Reading side-chain swaps in a minibinder against a stress-response barrel protein

The target is a stress-response A/B barrel domain-containing protein from Actinomycetes, possibly a single domain of it.

Target sequence: MITHMLVFRFRDDLPPGAAESVLAELETFPSRYPAMRNWRSGVNVSTRDTSMTHGFVVEFPTEQDLLDYLHSDSHERFVRERWRPVIERQAIVSLPTAGDAQPIERGHR

Starting minibinder sequence: NEESEEEFLARVRRILAQAPALFRAKLEEALNAGKTLKEARADFRAALEAIGLAALSPRFFRIFMRGFERRFRREKRRRGMPADDDDR

Co-folded model of the target and the binder:
Amino acid sequence: MITHMLVFRFRDDLPPGAAESVLAELETFPSRYPAMRNWRSGVNVSTRDTSMTHGFVVEFPTEQDLLDYLHSDSHERFVRERWRPVIERQAIVSLPTAGDAQPIERGHR
Amino acid sequence: NEESEEEFLARVRRILAQAPALFRAKLEEALNAGKTLKEARADFRAALEAIGLAALSPRFFRIFMRGFERRFRREKRRRGMPADDDDR
């Protein structure tokens, strides 16, 4: 299991509606990419660090599933044509949760 | 009314492609007419309903409505327009 996370902010000079169009397209990703699990997205409500305004988190069953998504033609086209023109800053973190993690048991599940 | 996943995503994309121009048009109209935030929101909501975006997804609807409110307030401040109670 890989947890893939982005935090980002839009450029300040975008036309009205441009950022919202990209955000809405991003919300179609769980329907477009069947390997995605537990998609969550939203606006950053932190008062401690406001440098990033939005984020999403999603899981992939394997690292290969993440790589197949990242290198897919549809994803590369989206990044080139829709994402890069609107994003001012981002940070990307992908965390392996199945390889090195030792479970901390909370009780029976 | 059976619709494939591919057909659904194409319809979503078509509707979303209309939204930025609609957003800009309704924003400019509201600012030029001196509308309150409440009036401007109502008009934009009706426009999003008319193109089918609101029925398509509550998430898309919230994204556009929140963005519209934020931009309306920002543009009023940038233009030096007086705030009203609905803007707070």
């Amino acid at each position: 299991m890989i947890t893939h996370m982005l935090v980002f902010r839009f450029r300040d000079d975008l036309p009205p509606g441009a950022a919202e169009s990209v955000l809405a397209e991003l919300e179609t990703f769980p329907s477009r990419y069947p390997a995605m699990r537990n998609w969550r997205s939203g606006v950053n409500v932190s008062t401690r660090d406001t440098s990033m305004t939005h984020g999403f988190v999603v899981e992939f069953p394997t690292e290969q599933d993440l790589l197949d998504y990242l290198h897919s033609d549809s994803h590369e086209r989206f990044v080139r044509e829709r994402w890069r023109p609107v994003i001012e800053r981002q940070a990307i973190v992908s965390l392996p949760t199945a390889g090195d993690a030792q479970p901390i048991e909370r009780g029976h599940r | 009314n059976e619709e494939s996943e591919e057909e659904f995503l194409a319809r979503v994309r078509r509707i979303l492609a209309q939204a930025p121009a609609l957003f800009r048009a309704k924003l400019e109209e509201a600012l030029n007419a001196g509308k309150t935030l409440k009036e401007a929101r109502a008009d934009f909501r009706a426009a999003l309903e008319a193109i089918g975006l609101a029925a398509l997804s509550p998430r898309f609807f919230r994204i556009f409505m929140r963005g519209f409110e934020r931009r309306f307030r920002r543009e009023k401040r940038r233009r030096g327009m007086p705030a009203d109670d609905d803007d707070r």

All structures and binding changes described here are computational predictions, and none has been checked by measurement.

Problem 1. The starting binder is the first parent, and its mutant carries the swaps E5Y and R71F. Binder Glu5, in helix 1, only grazes target Ser31. Binder Arg71, in helix 3, hydrogen-bonds to the backbone of target Leu14 and rests on target Pro16. What happens when both become aromatic?

Solution. The pair is predicted to weaken binding, so the parent stays. Tyr5 lies against target Ser31 and Arg32, while Phe71 keeps target Pro16 but cannot donate the hydrogen bond. That loss may matter, although the two swaps cannot be judged separately.

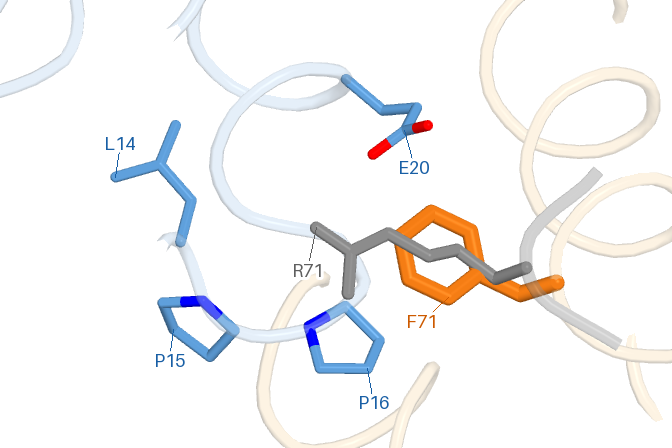
R71F beside target Leu14, Pro15, Pro16 and Glu20, with the old side chain gray, the new one orange and target residues blue. These views use one predicted model apiece and draw its polar contacts as dashes; the description keeps to bonds found in a majority of the models.

Problem 2. F8Y adds a hydroxyl and L22A shortens a side chain, both in binder helix 1. Neither Phe8 nor Leu22 has a lasting contact with the target. How does the mutant compare?

Solution. It is superior by the score and becomes the parent. Tyr8 and Ala22 make no consistent target contact either, so the contacts do not explain the gain, and neither swap can take the credit alone.

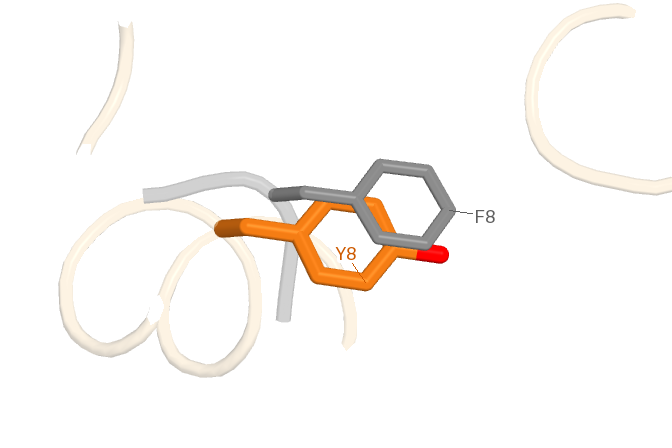
F8Y, with no target residue near enough to draw.

Problem 3. Binder Phe60, in helix 3, sits against target Ala24 and Glu27. What does F60M do by replacing its ring with a flexible chain?

Solution. The swap is predicted to strengthen binding and is carried forward. Met60 touches only target Ala24, and binder Pro20 eases away from target Gly17. Since the gain comes without new contacts, methionine may simply fit the target helix more comfortably than a rigid ring.

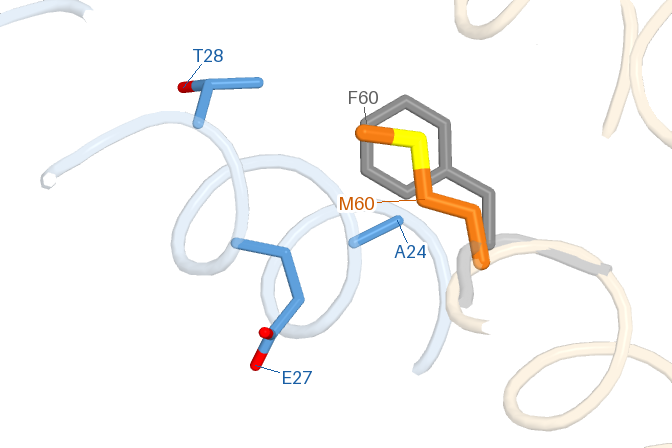
F60M beside target Ala24, Glu27 and Thr28.

Problem 4. In binder helix 1, Leu16 rests on target Ala24, and Phe23 covers target Pro16, Gly17 and Glu20. What follows from L16Y together with F23R?

Solution. The result is a large predicted loss, and the parent is kept. The mutant cannot be placed reliably on the target, so its contacts are unknown. Tyrosine may crowd the target helix, or arginine may be a poor cover for the loop, but the pair does not distinguish these possibilities.

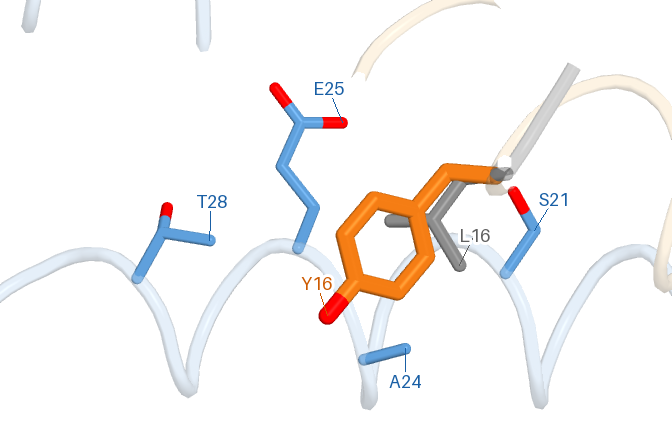
L16Y, with the mutant laid onto the parent's pose, near target Ser21, Ala24, Glu25 and Thr28.

Problem 5. Binder Phe64, in helix 3, lies across target Glu20 and Ser21. F64N offers these polar residues a small polar partner. How does it fare?

Solution. It is predicted to be severely damaging and is dropped. No dependable bound arrangement emerges. Even polar residues present carbon and backbone surfaces for packing, and asparagine is probably too small and polar to cover them as the ring does.

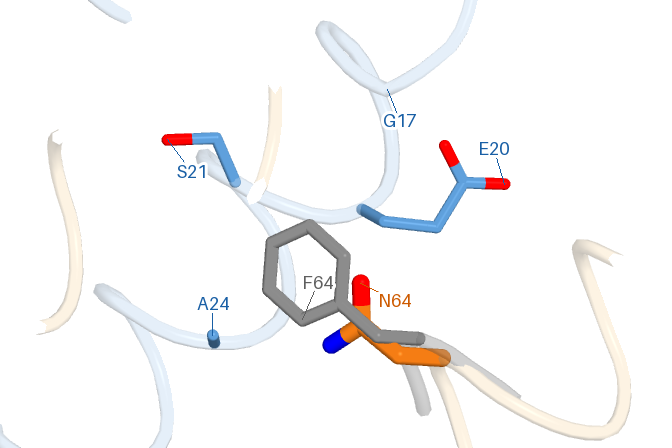
F64N, overlaid on the parent's pose, near target Gly17, Glu20, Ser21 and Ala24.

Problem 6. Binder Ile63, in helix 3, contacts target Glu20, Leu23 and Glu27. What is the effect of I63R, which brings a positive charge to these glutamates?

Solution. The mutant is far inferior by the score, so Ile63 stays. Arg63 does form a salt bridge with target Glu27 and touches target Leu23 and Ala24, while binder Arg13 gains bridges to target Glu25 and Glu81. However, binder Arg59 loses its hydrogen bond to target Ser41, and binder Glu5 and Leu9 leave target Ser31 and Thr28, respectively. The new charge pairs probably cannot repay the cost of burying arginine where a compact nonpolar group fits.

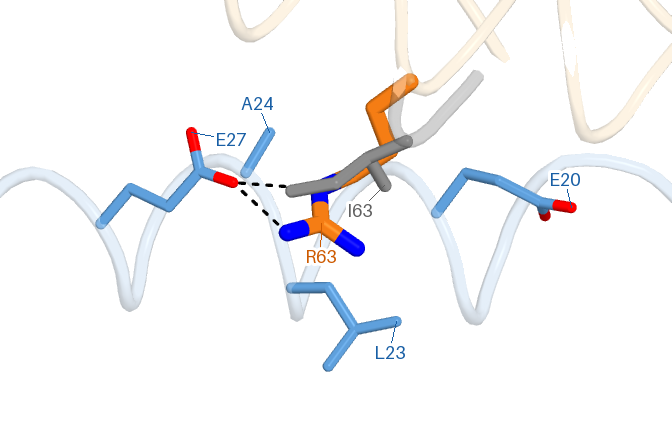
I63R among target Glu20, Leu23, Ala24 and Glu27.

Problem 7. M60H puts a polar ring in binder helix 3, where Met60 touches target Ala24. Which way does the prediction move?

Solution. The swap is predicted to weaken binding greatly and is not kept. His60 still touches target Ala24 and adds a hydrogen bond to its backbone. Elsewhere, binder Pro20 meets target Gly17 and binder Glu5 leaves target Ser31. The hydrogen bond likely fails to compensate for taking a polar ring out of water.

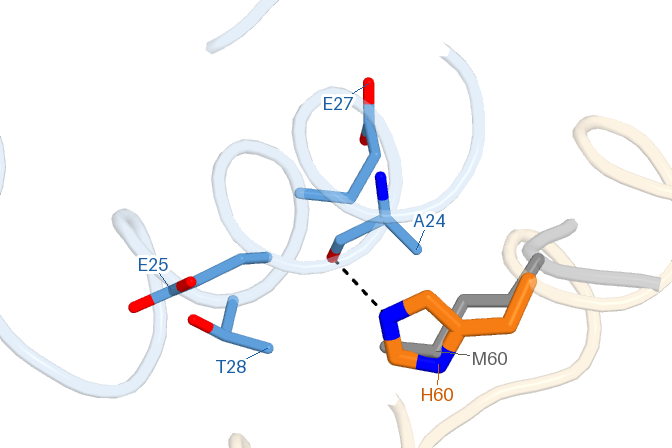
M60H beside target Ala24, Glu25, Glu27 and Thr28.

Problem 8. Binder Arg24, in helix 1, leans on target Pro16. What happens when R24A removes its charge and most of its length?

Solution. The swap is predicted to be tolerated, with no clear gain, so the parent stands. The new alanine still reaches target Pro16, suggesting that this contact needs little side chain. Again binder Pro20 picks up target Gly17 and binder Glu5 loses target Ser31.

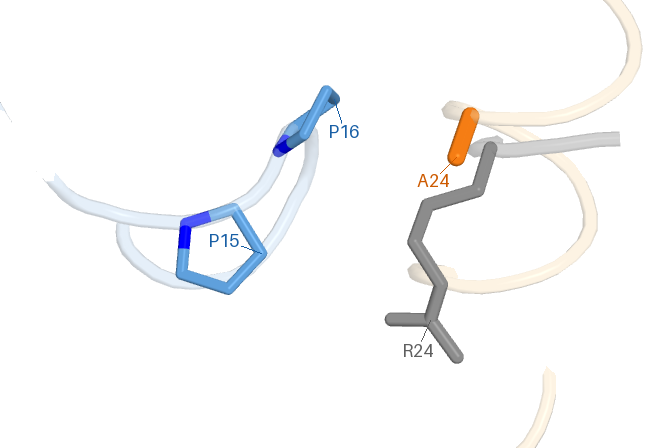
R24A next to target Pro15 and Pro16.

Problem 9. This mutant combines L16W in helix 1 with F64N in helix 3. Binder Leu16 touches target Ala24, and binder Phe64 touches target Glu20 and Ser21. What comes of enlarging one side chain while shrinking the other?

Solution. A large predicted loss leaves the parent in place. The model finds no trustworthy position for the binder. Because F64N does the same alone, this shows only that tryptophan fails to rescue it.

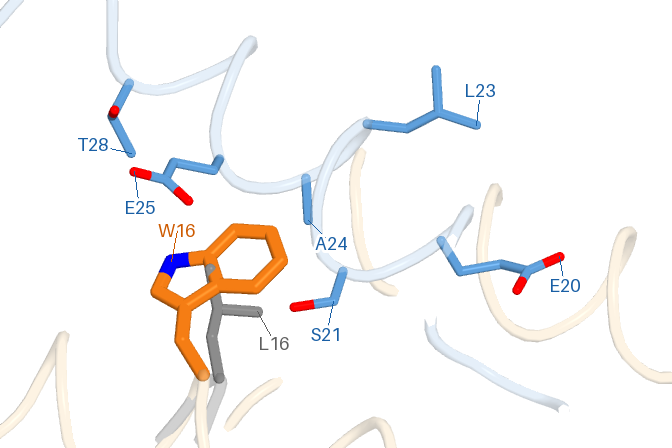
L16W, with the mutant superimposed on the parent's pose, near target Glu20, Ser21, Ala24, Glu25 and Thr28.

Problem 10. Binder Pro20, in helix 1, only brushes target Pro16, Gly17 and Ser21. How does P20A compare?

Solution. It is predicted to be advantageous, and the mutant becomes the parent. Ala20 settles on target Gly17, and contacts shift along the helix. Binder Glu5 trades target Ser31 for a salt bridge with target Arg32, binder Tyr8 reaches target Thr28, and binder Leu9 moves from target Thr28 to Glu25. Binder Arg13 also escapes the like charge of target Arg32. Proline constrains the backbone and lacks an amide hydrogen, so removing it may let the helix seat better.

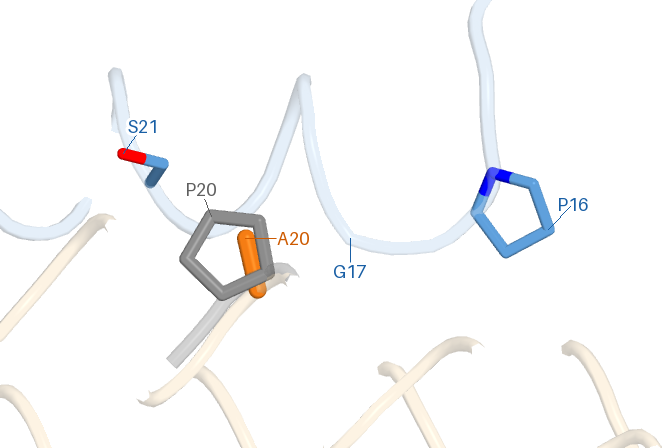
P20A beside target Pro16, Gly17 and Ser21.

Problem 11. Binder Ala20 now rests on target Gly17. What does the longer, acidic side chain of A20E do?

Solution. Predicted binding is about the same, and alanine is retained. The new glutamate lies against target Ser21 and hydrogen-bonds to it. That such different residues serve equally suggests the earlier gain comes mainly from removing proline.

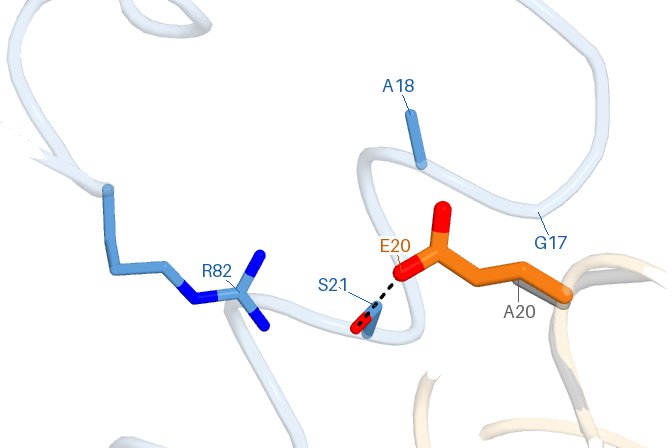
A20E near target Gly17, Ala18, Ser21 and Arg82.

Problem 12. A21Q and E39Q place glutamines in binder helices 1 and 2. Neither Ala21 nor Glu39 consistently touches the target. What is the outcome?

Solution. The pair is predicted to be neutral and is not adopted. Neither glutamine engages the target, which probably explains the indifference, although binder Leu9 loses its contact with target Glu25.

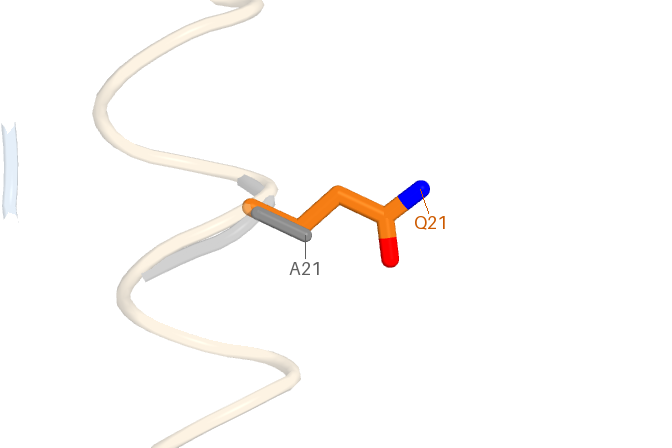
A21Q, with no target residue within drawing range.

Problem 13. R24M replaces binder Arg24, which touches target Pro16, with a long uncharged side chain. How does this mutant do?

Solution. It is level with the parent by the score, so arginine stays. Methionine touches target Pro15 as well as Pro16, without evident benefit. Taken with R24A, this suggests that neither charge nor length matters much here.

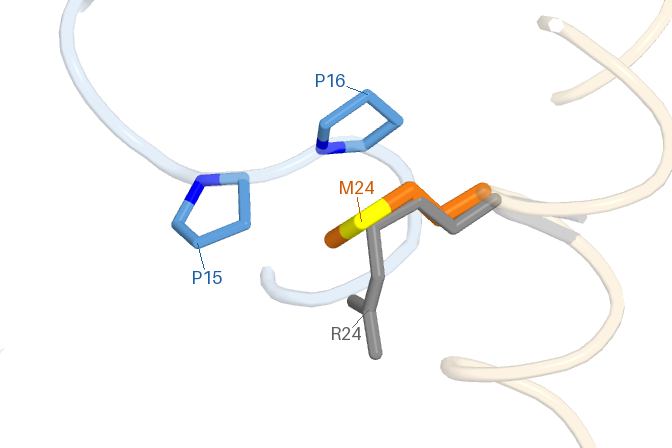
R24M next to target Pro15 and Pro16.

Problem 14. Binder Met60 contacts target Ala24. What happens if M60F restores the original ring, now that the parent carries P20A?

Solution. The reversal is predicted to weaken binding, and Met60 is kept. Phe60 touches target Ala24 and Thr28, but binder Tyr8 loses target Thr28 and binder Phe64 loses target Ala24. Binder Ile63 also shifts from target Glu27 to Ala24. The ring seems to make its contacts at its neighbours' expense, consistent with a site that prefers a flexible nonpolar chain.

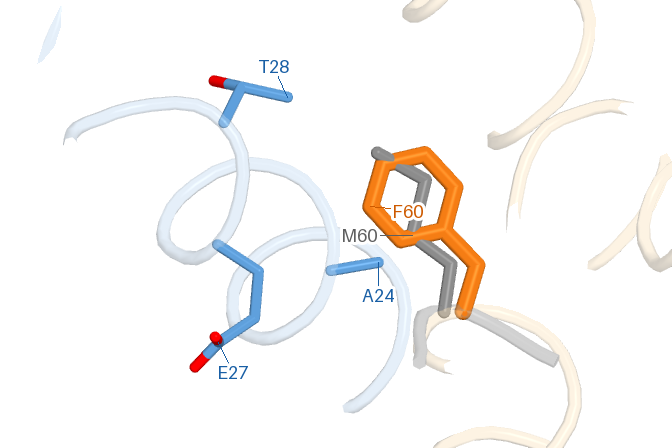
M60F beside target Ala24, Glu27 and Thr28.

Problem 15. Binder Arg59, in helix 3, forms a salt bridge with target Glu27 and a hydrogen bond with Ser41 on a target strand. What does R59K change?

Solution. The swap is predicted to be tolerated, and the parent is unchanged. Lys59 keeps the salt bridge without the hydrogen bond, while binder Val12 gains contact with target Thr28. The bond to target Ser41 therefore looks dispensable, at least while the charge pair remains.

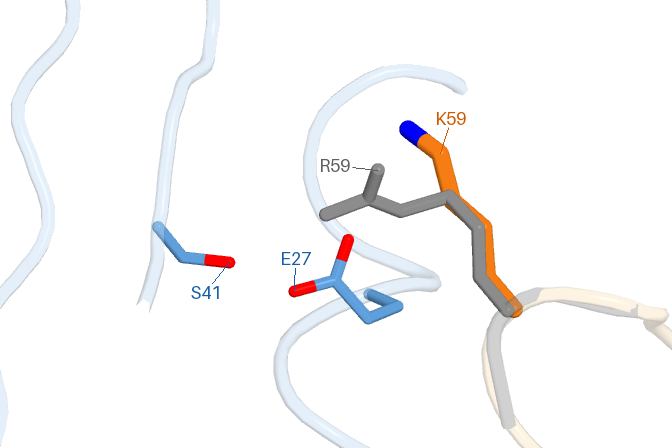
R59K with target Glu27 and Ser41.

Problem 16. V12F and L16V redistribute bulk along binder helix 1. Val12 scarcely reaches target Thr28, whereas Leu16 lies on target Ala24 and Glu25. How does the trade work out?

Solution. It brings a large predicted loss and is discarded. Phe12 spreads over target Ala24, Glu25 and Thr28, while Val16 touches target Ser21 instead. Binder Glu5, Tyr8 and Leu9 lose their respective contacts with target Arg32, Thr28 and Glu25. The ring may lever the start of the helix away, or valine may underfill leucine's place; either swap could be responsible.

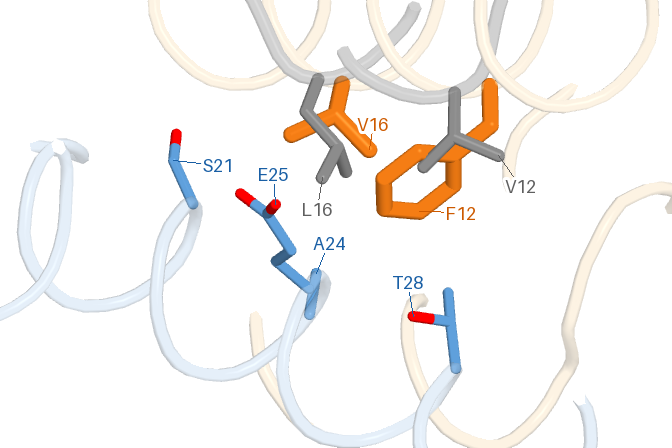
V12F and L16V against target Ser21, Ala24, Glu25 and Thr28.

Problem 17. Binder Leu16 contacts target Ala24 and the acidic Glu25. What does the positive charge of L16R do here?

Solution. This swap is predicted to be highly damaging, so leucine remains. The modelled complex is too uncertain to assign contacts. As at binder position 63, a nearby glutamate apparently does not make a nonpolar packing site suitable for arginine.

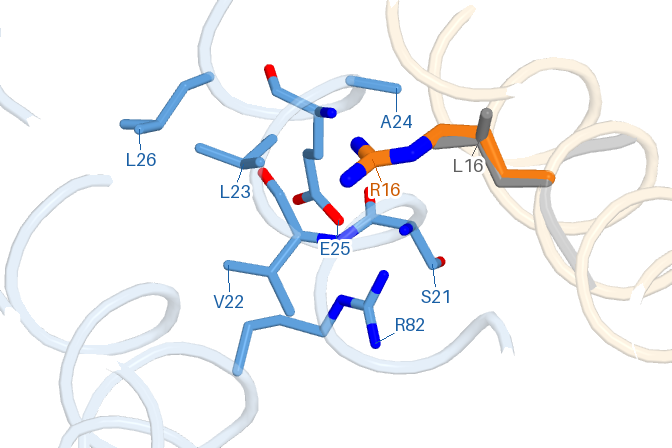
L16R, laid onto the parent's pose, near target Ser21, Ala24, Glu25 and Arg82.

Problem 18. Binder Arg66 lies in helix 3 and has no persistent target contact. What follows when R66E reverses its charge?

Solution. There is no appreciable predicted change, and the parent is retained. Glu66 also makes no regular contact, so the position is probably too far from the target for its charge to count.

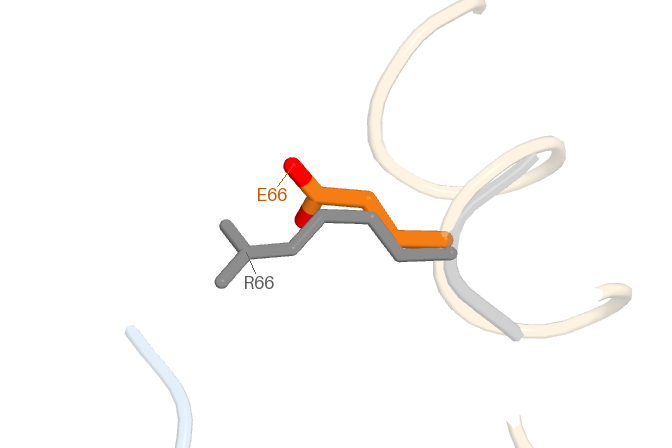
R66E, with no target residue close enough to show.

Problem 19. Binder Phe23, in helix 1, covers target Pro16, Gly17 and Glu20. How does F23M compare?

Solution. The mutant roughly ties by the score and is not carried forward. Met23 keeps target Pro16 and Glu20 but not Gly17. Binder Val12 and Ile63 gain contacts with target Thr28 and Ala24, respectively, and binder Arg71 forms a salt bridge with target Glu20. A sizeable nonpolar side chain seems sufficient, perhaps helped by these adjustments.

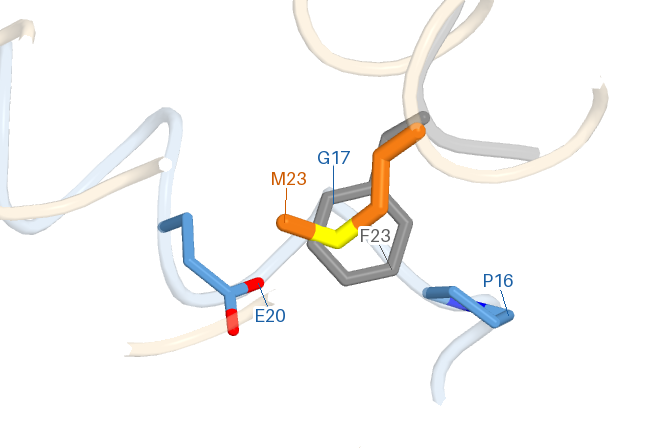
F23M beside target Pro16, Gly17 and Glu20.

The best design is the parent established in Problem 10, carrying F8Y, P20A, L22A and F60M. It is far superior to the start by the score, and its interface is predicted with confidence.

Final sequence: NEESEEEYLARVRRILAQAAAAFRAKLEEALNAGKTLKEARADFRAALEAIGLAALSPRMFRIFMRGFERRFRREKRRRGMPADDDDR

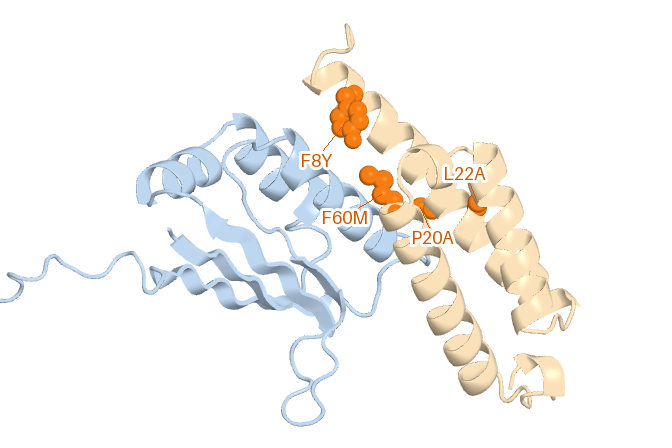
The whole final complex, with the target pale blue, the binder pale orange and side chains that differ from the start as orange spheres.

The predictions favor a binder whose helices 1 and 3 lay nonpolar side chains along the target helix from Glu20 to Thr28. Binder Leu16, Met60, Ile63 and Phe64 appear to carry this interface, with aliphatic groups at 16 and 63, a flexible chain at 60 and a large ring at 64. Beside the target's Pro16 and Gly17 loop, binder position 23 accepts phenylalanine or methionine, position 20 does better with alanine or glutamate than with proline, and position 24 is permissive.

Charge pairs sit around this patch in the final model: binder Glu5 with target Arg32, binder Arg13 with target Glu25 and Glu81, and binder Arg59, for which lysine also serves, with target Glu27. Binder Tyr8 and Ala22 are supported only as a pair.

The predictions disfavor arginine at binder position 16 or 63, asparagine at 64, and a ring at 60, especially histidine. They also disfavor E5Y with R71F, L16Y with F23R, and V12F with L16V, though the blame within each pair is unresolved. At the centre of this interface, they favor a close nonpolar fit over an added salt bridge or hydrogen bond.